The target was the putative nuclease HARBI1 from the newt Pleurodeles waltl, possibly a single domain of it. Its site was a largely hydrophobic surface of helices, strands and loops, and the binder was an 87-residue minibinder with two helices.

Target sequence: MLASGSFQTTCALVSGISQPSFSAFLPKVLDAIISLTLRHICFPNTQQKQQETKQGFYQIHGFPHVLGAIDCTHVRIVPPAATKHLYRNRKHTHSINVQAIVDHRGFITNIMAKYPGSVHDSFIFRHCTINQHFQDGRYGNGLLVADQGYGIQPWIMTPFANPSTASERAYNEAHRRTGTIVERTFGIL

Starting binder sequence: GRRRRRRRRELRREIKELKREKKELLKELEKLMKKLKKAMKKNKNDGDKKKERKKLEEMYQILTFLKTIVKIIFNIILRNLWKEINQ

The predicted pose of the binder on its target:
């Protein structure tokens, strides 16, 4: 599944900027990126694939109904000089803020890689296509495991900030084990 | 067995093809970025072309961003394919 919002926004910007070579080449690049993403970065889109993913997360981490772990990571860049401040992140380096969803095997199954490093994770998720697909009911009772910085949605599972019961602590431990998969995956980016 | 070995060979061929496609796409991006940079340099000394120079600068910035996006997307896909081989 393509994170269509990021590429469509880029397309809209360049459609307003006309130079013959640029106008001819840019759609070719965007189409190639979109085509590759659709073929190779696939969120489970059938009931069978969704059930396999849910079972995998349950067997490994004890979390039922999970379709993925979602988080953002910063990928360092050499920023454009004129807009350098847009890419400056909280740690004072320059980056793109990349949202990804990782399955129980460590495969990346969804990606959003269009935002400069100054953009918060909650803004990225609020405006991403996968969030809209969850809103539309495409994934039934499926859930995403996310850190506390993600916004409140019925399909987003975040840890308890101050766990006070044994069951809340057990939930947070399962959440932490699930998040470890995402951290290991992002360590390679 | 034999199905897994055939699948691994197919994945390795796909990885080679994707690496070639990545290289070719980045080369085309860099070529266009060089053309824009030359055009920006020529217009820098002509005050009457301030709007055109600013538009070229925006295009260059967009291409720089796209170059990074291409690298990220290809690296993710190649990683997923290598992970499938080692599975």
């Amino acid at each position: 599944m393509l994170a269509s919002g990021s590429f469509q926004t880029t397309c809209a910007l360049v459609s307003g900027i006309s130079q013959p070579s640029f106008s001819a080449f840019l759609p070719k690049v965007l189409d190639a990126i979109i085509s590759l993403t659709l073929r190779h970065i696939c969120f489970p889109n059938t009931q069978q694939k969704q059930q396999e993913t849910k079972q995998g997360f349950y067997q490994i981490h004890g979390f039922p109904h999970v379709l993925g772990a979602i988080d953002c990571t910063h990928v360092r860049i050499v920023p454009p000089a004129a807009t350098k401040h847009l890419y400056r992140n909280r740690k004072h380096t320059h980056s793109i803020n990349v949202q990804a969803i990782v399955d129980h095997r460590g495969f990346i199954t969804n990606i959003m890689a269009k935002y400069p490093g100054s953009v918060h994770d909650s803004f990225i998720f609020r405006h991403c296509t996968i969030n809209q697909h969850f809103q539309d009911g495409r994934y039934g009772n499926g859930l995403l495991v996310a850190d506390q910085g993600y916004g409140i949605q019925p399909w987003i599972m975040t840890p308890f900030a101050n766990p006070s019961t044994a069951s809340e602590r057990a939930y947070n431990e399962a959440h932490r084990r699930t998040g470890t998969i995402v951290e290991r995956t992002f360590g390679i980016l | 067995g034999r199905r897994r070995r055939r699948r691994r060979r197919e994945l390795r061929r796909e990885i080679k093809e994707l690496k070639r496609e990545k290289k070719e796409l980045l080369k085309e991006l860099e070529k266009l970025m060089k053309k824009l940079k030359k055009a920006m340099k020529k217009n820098k000394n002509d005050g009457d072309k301030k709007k055109e120079r600013k538009k070229l600068e925006e295009m260059y910035q967009i291409l720089t961003f796209l170059k990074t996006i291409v690298k990220i997307i290809f690296n993710i896909i190649l990683r997923n394919l290598w992970k499938e081989i080692n599975q």

All structures and binding effects here were predicted from computer models, and none was measured. Each mutant was made from the best design so far, called the baseline, and compared with it.

## Mutant 1

On this prediction, changing glutamate 21 to aspartate, leucine 25 to glutamine, valine 70 to leucine and isoleucine 77 to glutamate would make binding far weaker. No reliable pose emerged. The binder's Ile77 had rested against target Leu36, His40 and Ile41, its Leu25 against Val29 and its Val70 against Ile33. Polar groups on these hydrophobic surfaces were a plausible cause, though no replacement was tested alone.

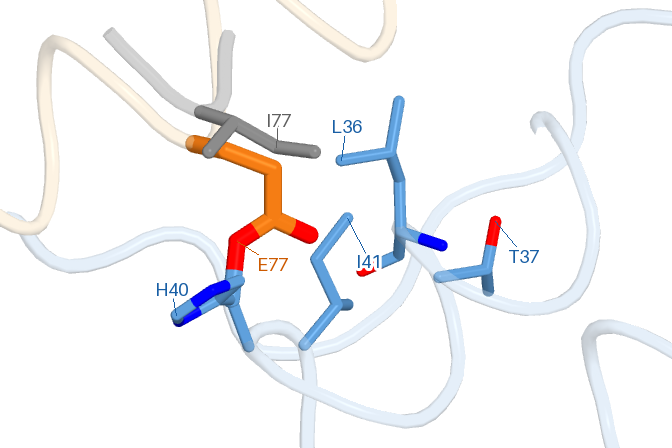
Isoleucine 77 to glutamate near target Leu36, His40 and Ile41, with the old side chain gray, the new one orange and target residues blue. Each close-up shows one of several predicted models, with close polar atoms joined by dashes; some don't hold up in repeat predictions, and the text doesn't count them.

## Mutant 2

In terms of predicted binding, leucine 63 to lysine, threonine 64 to phenylalanine and asparagine 80 to valine made the binder far inferior to the baseline. The model could not place it with confidence. Binder Leu63 had lain against target Phe22, an unpromising neighbor for a charge. Binder Asn80 had touched target Phe107 and hydrogen-bonded to the backbone of Ile108, a bond that valine's side chain cannot make.

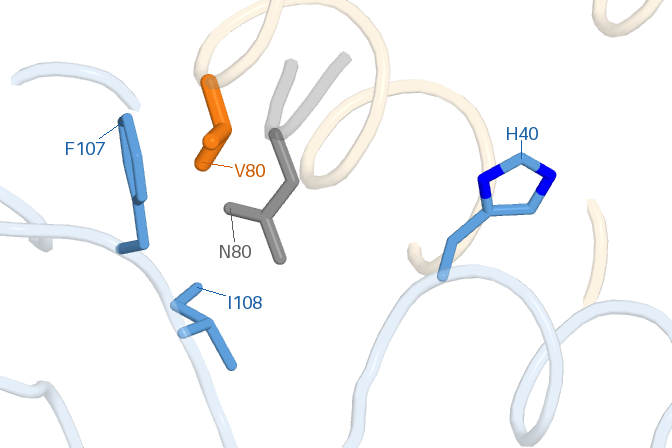
Asparagine 80 to valine beside target Phe107 and Ile108.

## Mutant 3

For glutamate 28 to arginine, leucine 63 to isoleucine, phenylalanine 65 to aspartate and isoleucine 72 to phenylalanine, the takeaway was that modelled binding deteriorated. Binder Phe72 reached beyond target Val75 to Val98, Ile111 and Leu189. However, position 65 traded target Tyr87, Ile96 and Lys114 for the target's Ile77, position 63 left Phe22, and binder Thr68 and Ile69 lost their packing. Losing the ring at 65 may have outweighed gaining one at 72.

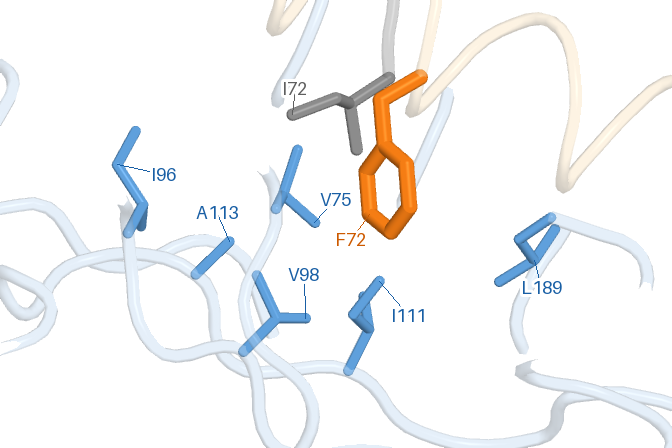
Isoleucine 72 to phenylalanine among target Val75, Val98, Ile111 and Leu189.

## Mutant 4

Next came glutamate 28 to alanine and methionine 59 to glutamine. Relative to the baseline, predicted affinity was raised. Binder Ala28 still touched target Phe25, while Gln59 kept Phe22 but gave up Ile17 and Gln19. Removing a charge beside an aromatic ring may have helped, but the contacts, which became fewer, did not explain the gain. This mutant became the baseline.

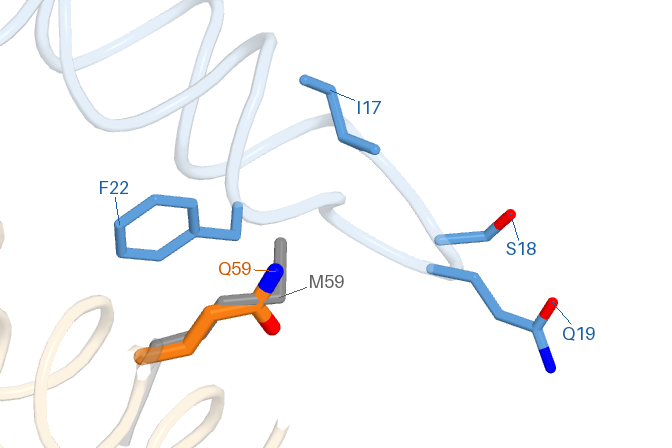
Methionine 59 to glutamine near target Ile17, Gln19 and Phe22.

## Mutant 5

The binder bearing lysine 37 to glutamine, glutamine 61 to aspartate and lysine 83 to leucine outperformed the baseline in the prediction. Binder Asp61 stayed on target Pro80 and swapped a hydrogen bond with Thr83 for one with the Ala81 backbone. Binder Leu83 lost lysine's bond to the target's Arg105 backbone but kept Gly106 and Phe107, a surface that plausibly suited a nonpolar side chain. Position 37 made no lasting contact. On the first helix, Lys31, Leu32 and Lys35 gained contacts with target Ser18, Ser21 and Pro20, respectively. All three replacements were carried forward.

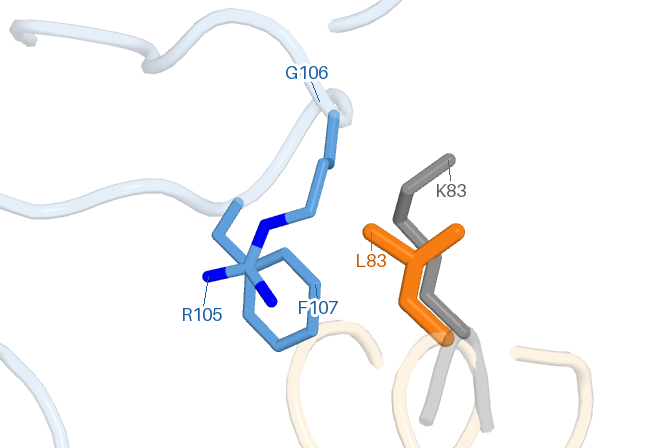
Lysine 83 to leucine beside target Arg105, Gly106 and Phe107.

## Mutant 6

By this prediction, arginine 13 to tyrosine, glutamate 17 to serine and aspartate 61 to serine would leave binding about the same. Binder Ser61 kept target Pro80 without the Ala81 bond, Ser17 no longer reached Phe7, and position 13 stayed clear of the target. The new first-helix contacts also vanished, suggesting that neither they nor the Ala81 bond were essential. The baseline stayed.

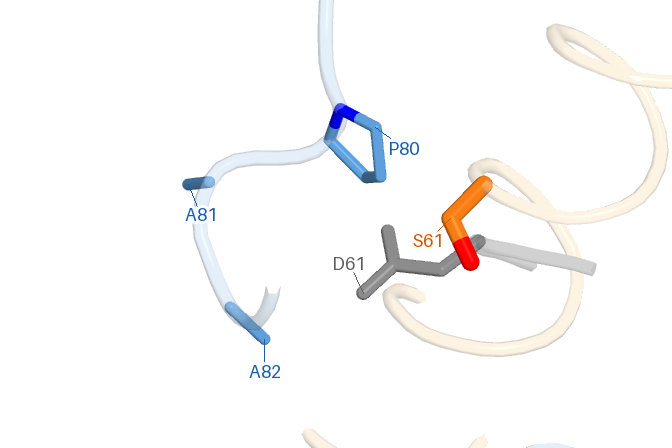
Aspartate 61 to serine near target Pro80 and Ala81.

## Mutant 7

As for binding the target, isoleucine 76 to tyrosine, isoleucine 77 to tryptophan, arginine 79 to valine and asparagine 80 to tyrosine were expected to make the binder far inferior. No dependable pose was found. Binder Ile76 had nestled among target Ile41, Ile108, Ile111 and Leu189, and Arg79 had hydrogen-bonded to Thr185 and the Gly106 backbone. Three large rings probably crowded this patch, while the original hydrogen-bonding groups at 79 and 80 were gone.

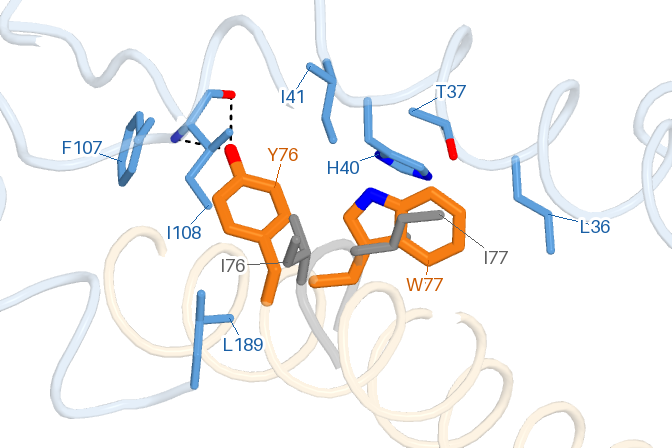
Isoleucine 76 to tyrosine and isoleucine 77 to tryptophan near target Leu36, Ile41, Ile108 and Leu189.

## Mutant 8

With leucine 18 to threonine, aspartate 61 to threonine and leucine 81 to arginine, the upshot was that computed binding deteriorated. Binder Thr61 hydrogen-bonded to target Thr83, and Arg81 to His40. But the pose shifted: binder Glu14 lost its own bond to His40, and Leu25 and Leu29 came off target Val29 and Phe25. The new bonds apparently did not compensate for the displaced first helix.

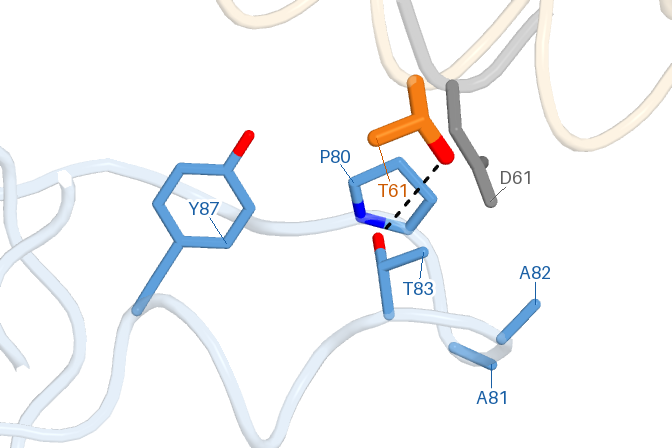
Aspartate 61 to threonine near target Pro80, Ala81 and Thr83.

## Mutant 9

This mutant combined lysine 31 to serine, asparagine 80 to leucine and leucine 83 to tryptophan. Its predicted affinity was lower than the baseline's. Binder Leu80 and Trp83 both touched target Phe107, but the Ile108 backbone bond and the Gly106 contact were lost. Binder Ser31 no longer bonded to target Ser18, and Ile76 slipped off Ile111. Nonpolar bulk seemed a poor substitute for asparagine's bond, although the replacements could not be separated.

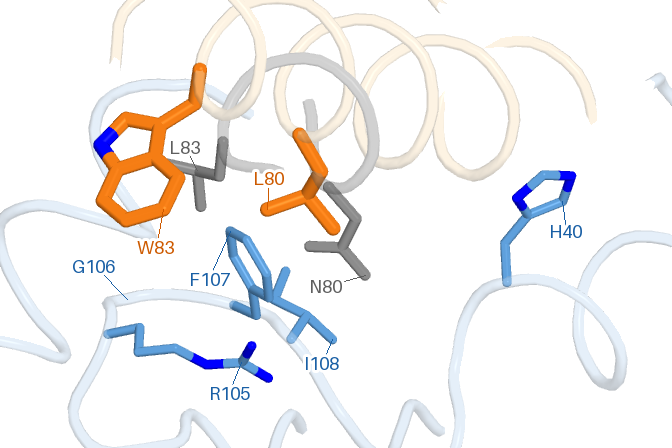
Asparagine 80 to leucine and leucine 83 to tryptophan around target Gly106, Phe107 and Ile108.

## Mutant 10

The binder carrying glutamate 10 to glutamine, lysine 31 to asparagine and isoleucine 77 to glutamate was predicted to underperform the baseline by a wide margin. Binder Glu77 kept target Ile41 but left Leu36 and His40 for Thr37, and the pose moved. Neither Gln10 nor Asn31 held a contact. As in mutant 1, a carboxylate at this hydrophobic position was the likeliest cause.

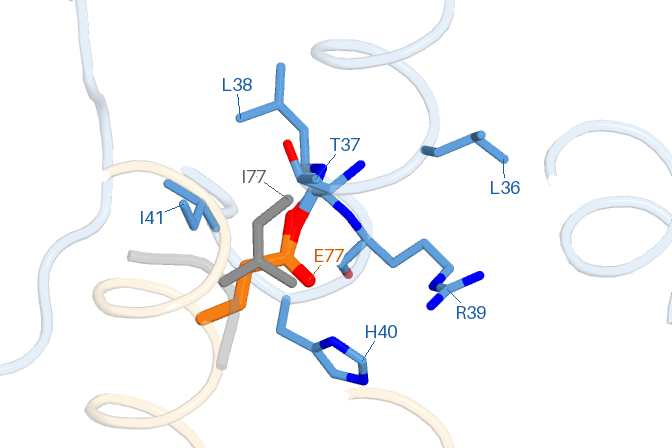
Isoleucine 77 to glutamate near target Leu36, Thr37, His40 and Ile41.

## Mutant 11

According to the model, glutamate 24 to lysine and asparagine 80 to tyrosine would make binding far weaker. Binder Glu24 had only grazed target Val14, and the lysine made no stable contact. Binder Tyr80 touched target Phe107 but lacked the Ile108 backbone bond, and several first-helix contacts disappeared. Every mutant that replaced Asn80 fared poorly, pointing to a need for its small amide, though it was never changed alone.

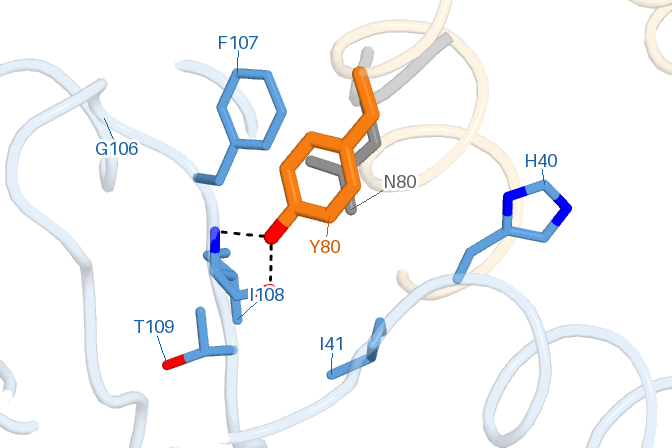
Asparagine 80 to tyrosine beside target Phe107 and Ile108.

## Mutant 12

In modelled binding, arginine 20 to leucine and phenylalanine 74 to methionine put the binder on par with the baseline. Binder Met74 lay against target Leu36 as the ring had, so a flexible hydrophobic chain seemed sufficient there. Position 20 lost only glancing contacts with target Phe7 and Cys11. Neither replacement was kept.

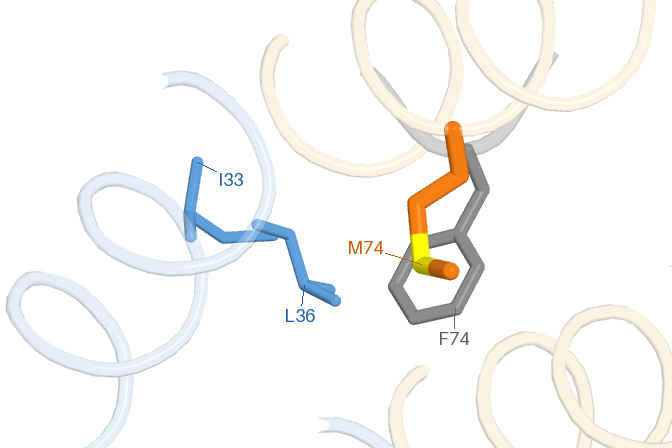
Phenylalanine 74 to methionine near target Ile33 and Leu36.

## Mutant 13

For leucine 29 to methionine, leucine 32 to glutamate, lysine 34 to glycine and isoleucine 73 to valine, the result was that predicted binding improved. Binder Met29 spanned target Phe25 and Val29, where leucine had reached only Phe25. Binder Glu32 kept Phe25 but left Pro20 and Ser21, and position 34 stayed off the interface. The smaller Val73 only brushed target Ile33, while binder Ile69 gained that residue and Leu66 gained target Leu30. This repacking may have offset lost contacts at binder positions 25, 31 and 35. All four replacements entered the baseline.

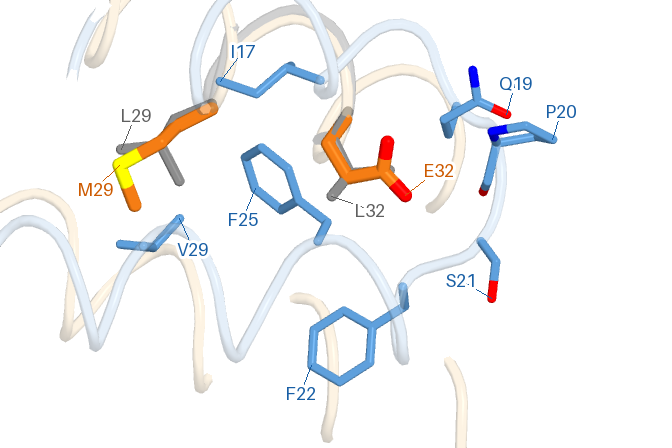
Leucine 32 to glutamate and leucine 29 to methionine near target Pro20, Ser21, Phe25 and Val29.

## Mutant 14

The next replacements were glutamate 32 to leucine, aspartate 61 to glutamine, isoleucine 72 to valine and leucine 83 to alanine. Against the baseline, computed affinity was lowered. All four positions kept their partners, and binder Gln61 and Val72 added target Thr83 and Val98, respectively, though Ile69 lost Ala113. Smaller side chains at 72 and 83 may have buried less surface, but the contacts gave no clear explanation.

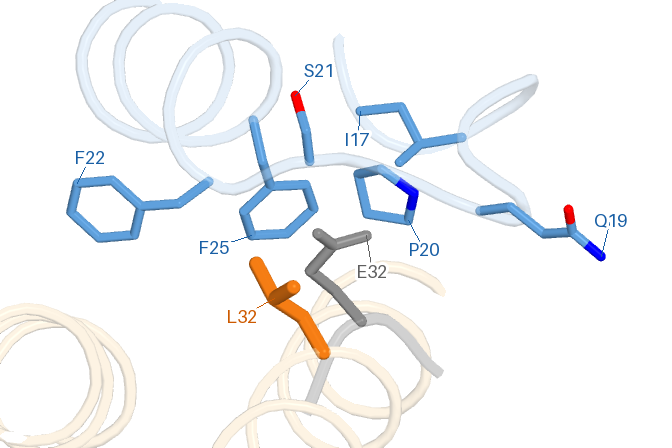
Glutamate 32 to leucine near target Phe22 and Phe25.

## Mutant 15

The binder with alanine 28 to aspartate and threonine 64 to alanine performed like the baseline in the model. Position 28 moved from target Ile17 to Phe25, position 64 lost a faint contact with Val78, and binder Thr68 came off Ile96. An acid was thus tolerated at 28, casting doubt on charge removal as the reason for mutant 4's gain. The baseline was unchanged.

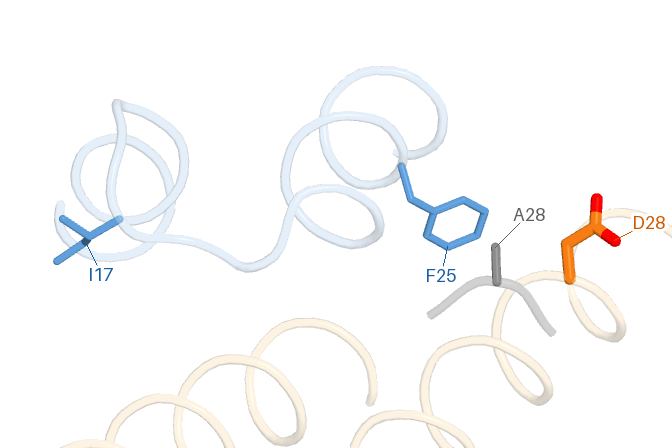
Alanine 28 to aspartate near target Ile17 and Phe25.

## Mutant 16

On this prediction, glutamine 59 to aspartate, leucine 83 to isoleucine and glutamate 84 to glutamine would make binding far weaker. Binder Asp59 touched target Pro20 as well as Phe22. Positions 83 and 84 stayed on target Phe107, although binder Gln87 left it. A short, charged side chain against Phe22 may have been costly, but such modest contact changes did not account for so large a drop.

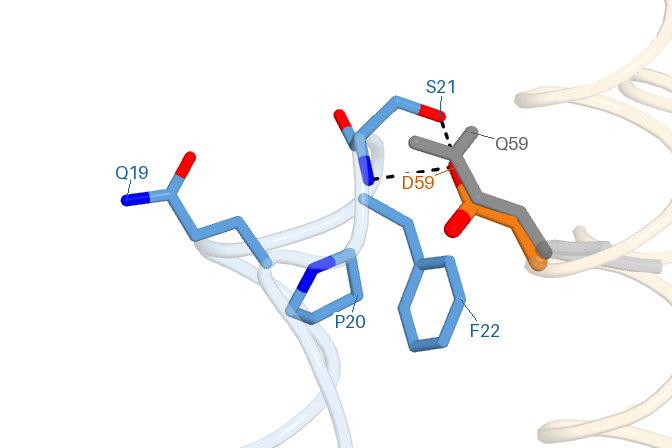
Glutamine 59 to aspartate near target Pro20 and Phe22.

## The final design and the target's preferences

The best design was mutant 13, which also carried the replacements of mutants 4 and 5. It was predicted to bind far better than the starting binder, with a confidently modelled interface.

Final binder sequence: GRRRRRRRRELRREIKELKREKKELLKAMEKEMGKLQKAMKKNKNDGDKKKERKKLEEQYDILTFLKTIVKIVFNIILRNLWLEINQ

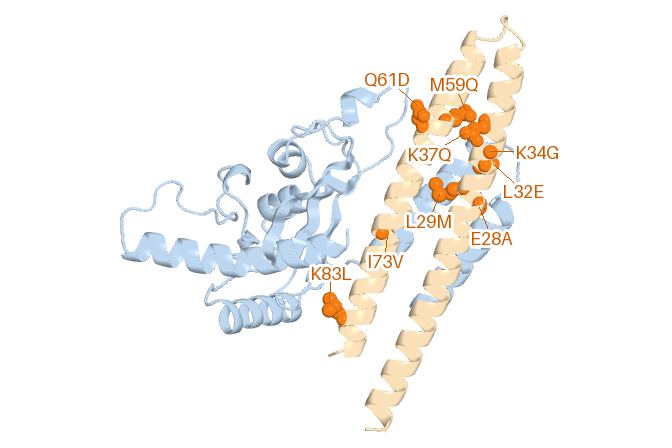
The whole final complex, with the target pale blue, the binder pale orange and side chains that differ from the start as orange spheres.

The predictions favored a hydrophobic face along the binder's second helix: Leu63 on target Phe22 and Phe25, a ring at 65 by Tyr87 and Ile96, and aliphatic side chains at 66, 69, 70 and 72. Binder Ile76 and Ile77 covered the patch around target Ile41. Beside them, the models favored keeping Arg79 and Asn80, which bonded to the target backbone at Gly106 and Ile108, with Leu83 on Phe107. The improved designs also placed Met29 across target Phe25 and Val29, and neutral Gln59 on Phe22. Binder positions 13, 17, 20, 28 and 64 tolerated change, as did 74 when kept hydrophobic.

Because replacements always came in groups, the warnings were inferences too. The predictions argued against new charges at 59, 63, 65 and especially 77, large rings at 76 and 77, and any loss of Asn80.